Substitutions in a minibinder against an HTH hxlR-type domain-containing protein

The target was an HTH hxlR-type domain-containing protein.

Target sequence: MKLWSANVGQPVGMCPVRGVLDKISDKWSMLLVMTLATGPKRFNQLRRDVPDISQKMLTQTLRDLQRDGMVSRQVFDTKPPSVEYRLTPLGESIILPFGHLIAWANEHLPTIDQARTEFDKAA

Starting binder sequence: SKPELKIFSAALAKNFKLEYDRLKDEDKEDLSVMLSLIKTMAPYAETEEDKKIYKDAAKKIKKLLAQ

Backbone model:
Amino acid sequence: MKLWSANVGQPVGMCPVRGVLDKISDKWSMLLVMTLATGPKRFNQLRRDVPDISQKMLTQTLRDLQRDGMVSRQVFDTKPPSVEYRLTPLGESIILPFGHLIAWANEHLPTIDQARTEFDKAA
Amino acid sequence: SKPELKIFSAALAKNFKLEYDRLKDEDKEDLSVMLSLIKTMAPYAETEEDKKIYKDAAKKIKKLLAQ
Repeated sequence: MKLWSANVGQPVGMCPVRGVLDKISDKWSMLLVMTLATGPKRFNQLRRDVPDISQKMLTQTLRDLQRDGMVSRQVFDTKPPSVEYRLTPLGESIILPFGHLIAWANEHLPTIDQARTEFDKAA
Repeated sequence: SKPELKIFSAALAKNFKLEYDRLKDEDKEDLSVMLSLIKTMAPYAETEEDKKIYKDAAKKIKKLLAQ
């Protein structure tokens, strides 16, 4: 049984920052942002780099990232036309803050795992 | 997971490459936090280019902290 509560009984939607925090916690959004940080990529390159993502989810996540101004889509005049996705300056700006969160998680994973084990034994 | 940590390490290396010349403008507290981040993420670097980027950034940060 998952013991996380995603709902603490308080409306957090009164703070505009909540929308940004939801994006940070979304598995696919930040993985795609970090994947694009190394350079522009085409749709099928992204599928290969993130093989667990479905085509439908990749399409939706890229649209959401474009809507938020994190990713831009560019069409090139080739035959057939080709499309690339890239980070915007806003998308680039989250790389360092998110990296610090990842470092924190990696450092504390043993402590978290031990706490989970102790909780599960008490259940 | 290790595969995702490698993606994150590559992203961070690119970020440090782009910001290398601006590191001198950071205060010492932020530089110290950046050095800790490099120590955590550099082991996941897979290319010699990324390893060099991390090494050069760490070296510059250490010099700035010593001033």

All structures and outcomes here were computed, so each verdict reflects a predicted interface and not a measured affinity.

The first candidate carried A10->G/A11->T/L12->G, and predicted affinity fell relative to the starting design, which remained the reference. In the binder's first helix, A10 had grazed target T38, A11 had rested on target M34, and L12 had covered target I95, L96 and G99. The candidate could not be placed reliably. Glycine removes packing surface and tends to loosen helices, and either effect may have mattered.

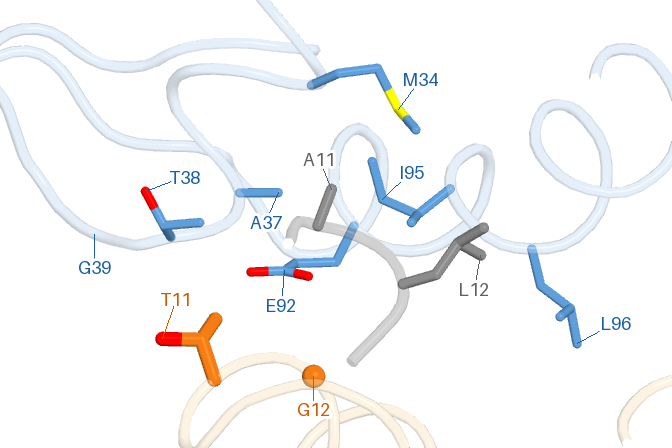
L12->G and A11->T, laid onto the earlier design's pose near target M34, I95 and L96, with old side chains gray, new ones orange and target residues blue. Throughout, dashed lines are the polar contacts of just the one model drawn; the text goes by what most predictions agree on, which may be fewer bonds.

With P3->R/L12->Y/N15->I, predicted affinity rose, and this candidate became the reference. R3 reached target P51, where proline had made no steady contact. Y12 lay against target M34, I95, G99 and I102 and hydrogen-bonded to the backbone of I95 and G99, while I15 settled onto I95, which asparagine had only brushed. Larger side chains plausibly filled this greasy surface better, though the credit was shared and the second helix lost some packing.

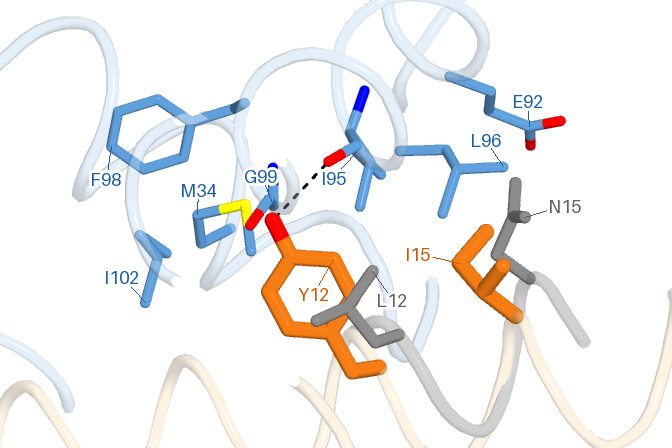
L12->Y and N15->I beside target M34, I95, G99 and I102.

E4->R left predicted affinity about level and was not kept. Arginine gave up the salt bridge to target K27 but still leaned on target L31, suggesting that the charge pair contributed little.

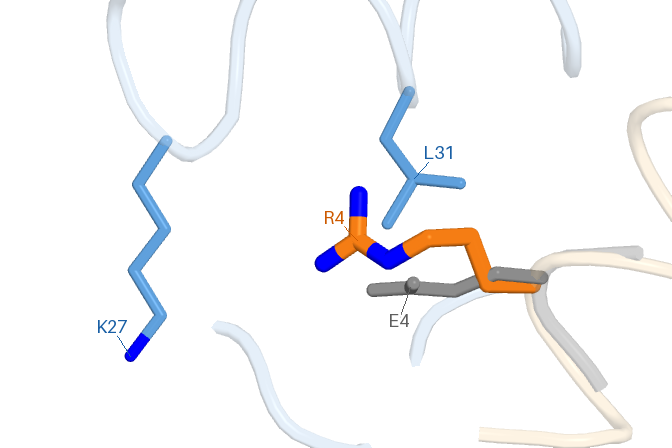
E4->R beside target K27 and L31.

Y12->L/V33->L/T40->I was expected to hurt badly, and yielded no dependable structure of the complex. Leucine could not supply Y12's side-chain hydrogen bonding. In the second helix, V33 had touched target H100 and T40 had hydrogen-bonded to target N106. The starting design had accommodated L12, so the former contacts did not readily explain so large a drop.

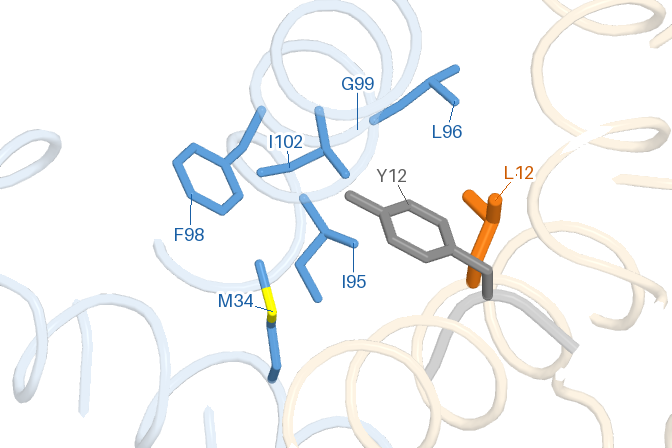
Y12->L beside target M34, I95, G99 and I102.

F8->Y/M34->K made no clear difference to predicted affinity and was set aside. Y8 kept the phenylalanine's contacts with target M34, F98 and I102, and binder K34 touched target L96 as the methionine had. Some packing by binder A11, Y12 and L37 disappeared, but the site seemed to accept either aromatic ring.

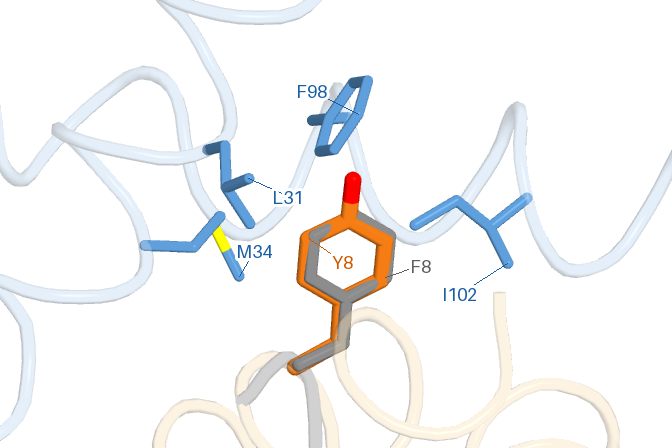
F8->Y beside target L31, M34, F98 and I102.

Predicted affinity fell sharply with E4->L/Y12->E/S36->A, and the binder's placement became uncertain. E4 had paired with target K27, and S36 had only skimmed target A103. The likeliest cause was E12, which would bring a charge to the nonpolar patch that tyrosine had covered.

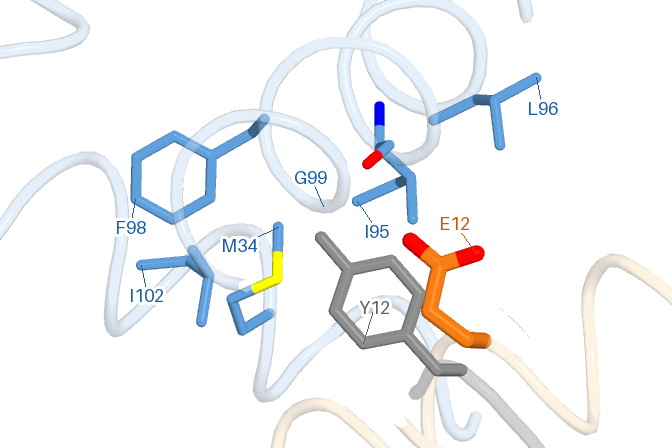
Y12->E beside target M34, I95, F98 and I102.

F8->M/K14->I was expected to reduce affinity and left the binding mode unresolved. Flexible methionine may have been a poor replacement for the ring against target M34, F98 and I102. Isoleucine also could not reproduce K14's hydrogen bond to the backbone of target A37, so either substitution could have been responsible.

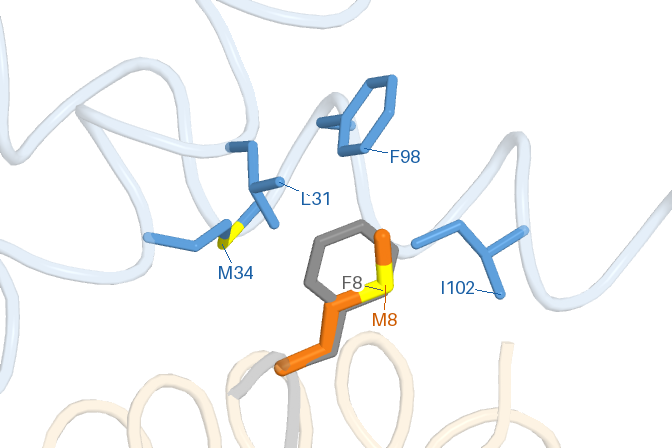
F8->M beside target L31, M34, F98 and I102.

On its own, L37->M lowered predicted affinity. Leucine in the second helix had packed against target G99 and I102, whereas methionine lay across L96, G99 and H100. Binder Y12 also lost I102, although M41 gained it, and K14 lost its hydrogen bond. Glycine leaves a shallow hollow on a helix, and leucine's branched tip may have fitted the one at G99 better.

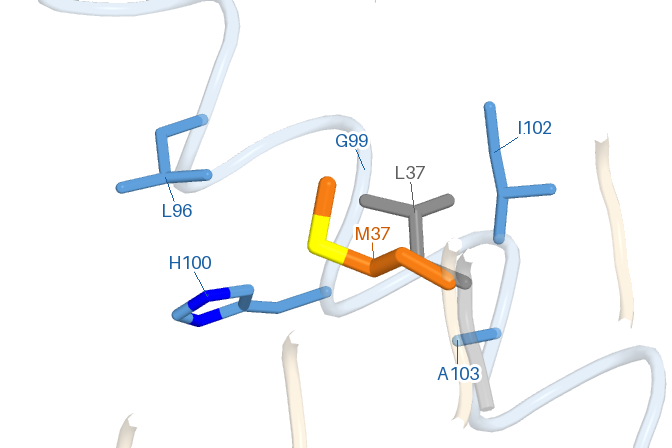
L37->M beside target L96, G99, H100 and I102.

The pair F8->Y/L37->T was expected to hurt, and no trustworthy arrangement emerged. Since Y8 had been tolerated earlier, suspicion fell on threonine, which is shorter and more polar than the leucine that had covered target G99 and I102.

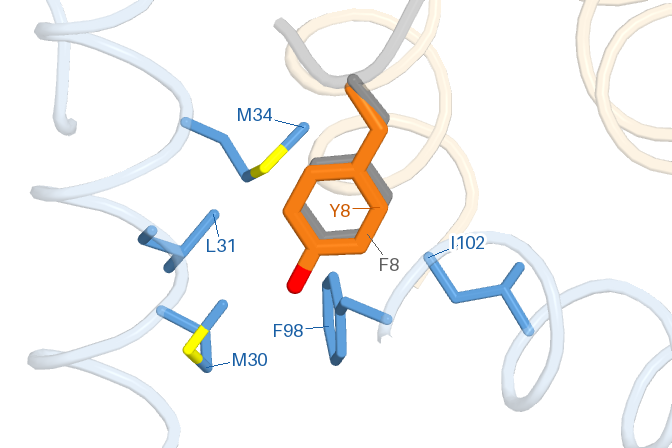
F8->Y beside target M30, L31, M34, F98 and I102.

After Y12->I, predicted affinity was essentially unchanged, and the reference kept tyrosine. Isoleucine touched only target M34 and made no backbone hydrogen bonds. Binder I15 picked up target L96 and M41 picked up I102, perhaps compensating, though other contacts were lost. Tyrosine's hydrogen bonds thus appeared dispensable.

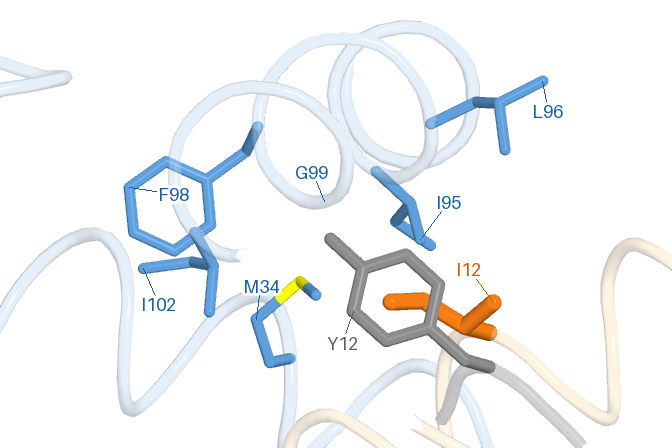
Y12->I beside target M34, I95, G99 and I102.

L37->E alone brought a steep fall in predicted affinity, with no reliable model of the complex. A carboxylate against target G99 and I102 would shed water without gaining a charged partner, a likely reason why this spot favored leucine.

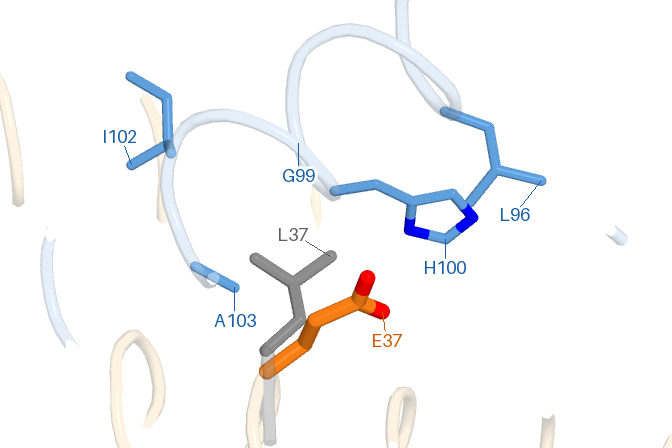
L37->E beside target L96, G99, H100 and I102.

V33->L was expected neither to help nor to hurt, and was not adopted. Leucine met target H100 just as valine had, while binder Y12 and L37 slipped off target I102. The extra carbon seemed to add nothing useful.

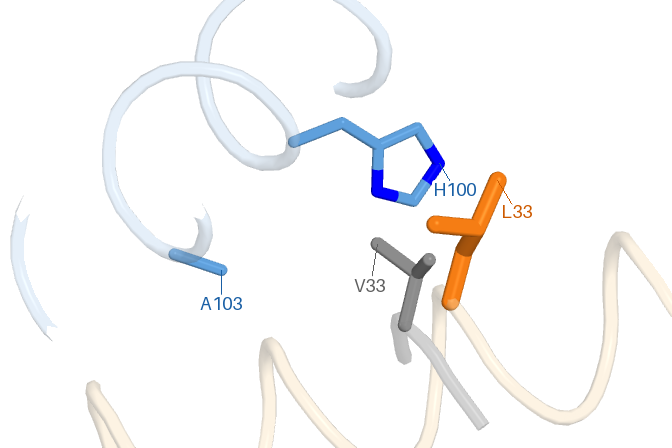
V33->L beside target H100 and A103.

L18->K was expected to enhance affinity, and the candidate became the reference. Leucine, further along the first helix, had had no lasting contact with the target. Lysine lay along target E92 and formed a salt bridge with it, so a complementary charge at the rim of the nonpolar patch probably explained the gain. Binder F8 also gained target L31 and M41 gained I102, while K14 lost its backbone hydrogen bond.

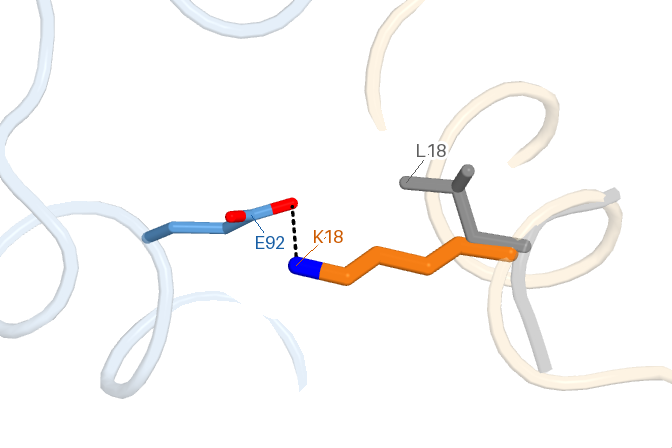
L18->K beside target E92.

With F8->L/I15->S, predicted affinity dropped a long way. F8 had spanned target L31, M34, F98 and I102, but leucine reached only M34. I15 had packed on target E92 and I95, whereas serine scarcely met I95. Both smaller side chains covered less surface, and their effects could not be separated.

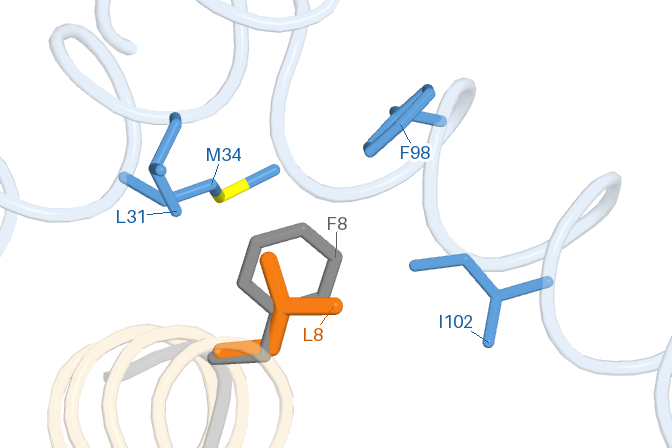
F8->L beside target L31, M34, F98 and I102.

K14->R/T40->I raised predicted affinity and was carried forward as the reference. Arginine packed against target T38, where lysine had made only glancing contact. I40 stayed on target N106 without threonine's hydrogen bond. Fuller packing at either site may have outweighed that bond. Because I40 had also appeared in a much poorer candidate, its value could have depended on the surrounding sequence.

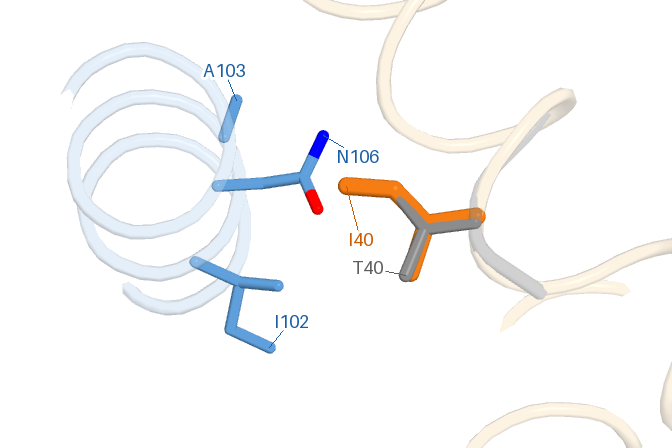
T40->I beside target I102, A103 and N106.

L37->W was expected to reduce affinity severely, and the binder no longer had a well-defined position. Tryptophan is hydrophobic, but its rigid double ring was probably too large for the space leucine had filled over target G99 and I102.

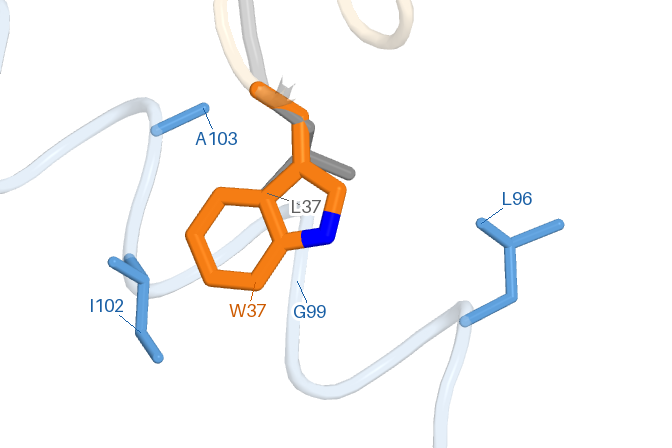
L37->W beside target L96, G99, I102 and A103.

Predicted affinity fell with V33->L/I40->V, although the two positions still touched target H100 and N106, respectively. V33->L had been neutral on an earlier reference, which pointed tentatively to the smaller valine at position 40. The contacts themselves did not explain the decline.

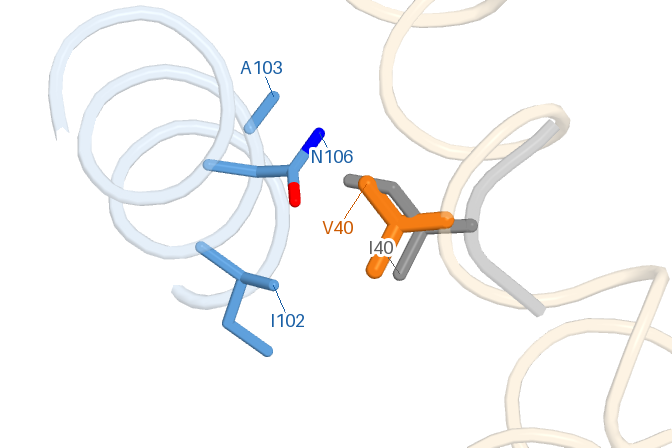
I40->V beside target I102, A103 and N106.

L37->V/I40->L was expected to hurt greatly. Valine kept target G99 but no longer reached I102, while L40 stayed on N106. Binder I15 and K18 both lost packing against target E92, suggesting that the disturbance spread to the first helix. A side chain too short at position 37 was a plausible cause, though not an isolated one.

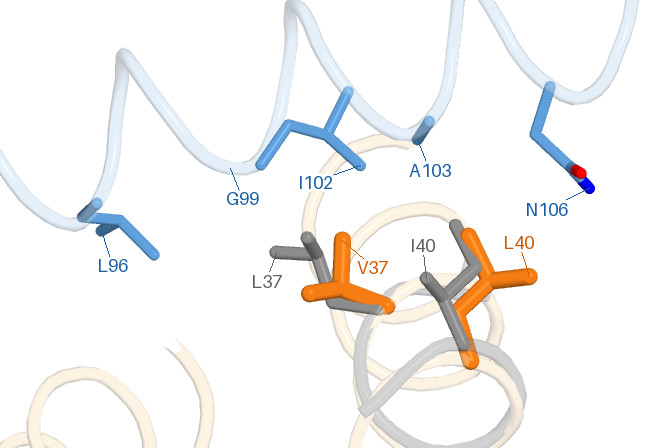
L37->V and I40->L beside target G99, I102 and N106.

For I15->H/V33->H/L37->T, the loss in predicted affinity was large. H15 retained target I95 but not E92 or L96, H33 remained on target H100, and T37 merely grazed G99 and H100. Binder Y12 lost target I102, and E4 lost its salt bridge. More polar side chains probably suited this largely nonpolar face poorly.

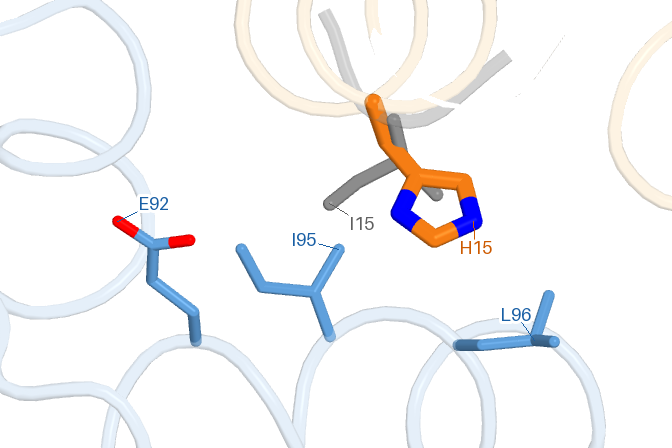
I15->H beside target E92, I95 and L96.

The best design overall carried P3->R/L12->Y/K14->R/N15->I/L18->K/T40->I. Its interface was modelled with confidence, and its predicted affinity was far above that of the starting design.

Final binder sequence: SKRELKIFSAAYARIFKKEYDRLKDEDKEDLSVMLSLIKIMAPYAETEEDKKIYKDAAKKIKKLLAQ

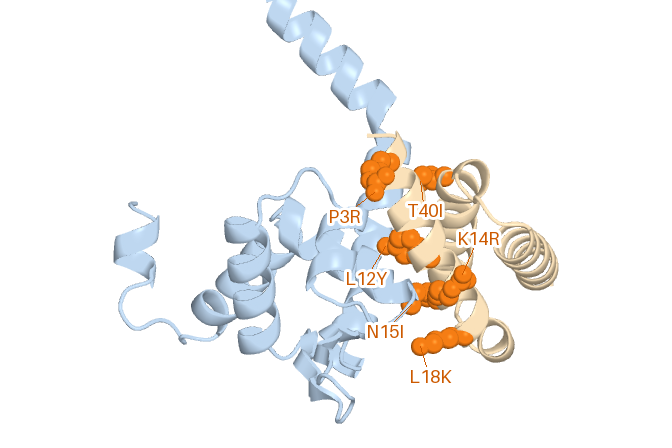
The final complex, with the target pale blue, the binder pale orange and side chains that differ from the start as orange spheres.

The predictions favored a binder that covered the target's nonpolar face with well-fitted side chains. That meant an aromatic ring at binder position 8 against target L31, M34, F98 and I102, tyrosine or isoleucine at 12 beside target M34, and isoleucine at 15 over target I95. Leucine at 37, over target G99 and I102, was the clearest requirement, as every candidate that replaced it fared worse.

Around that core, the predictions favored lysine at binder position 18 opposite target E92, the only gain traced to a single substitution. Arginine at 3 near target P51, arginine at 14 on target T38 and isoleucine at 40 on target N106 had support only in combination. Positions 4 and 33 tolerated some change. The features to avoid were charge in the nonpolar core, smaller or more polar side chains at 15 and 37, loss of the ring at 8, and excess bulk over target G99.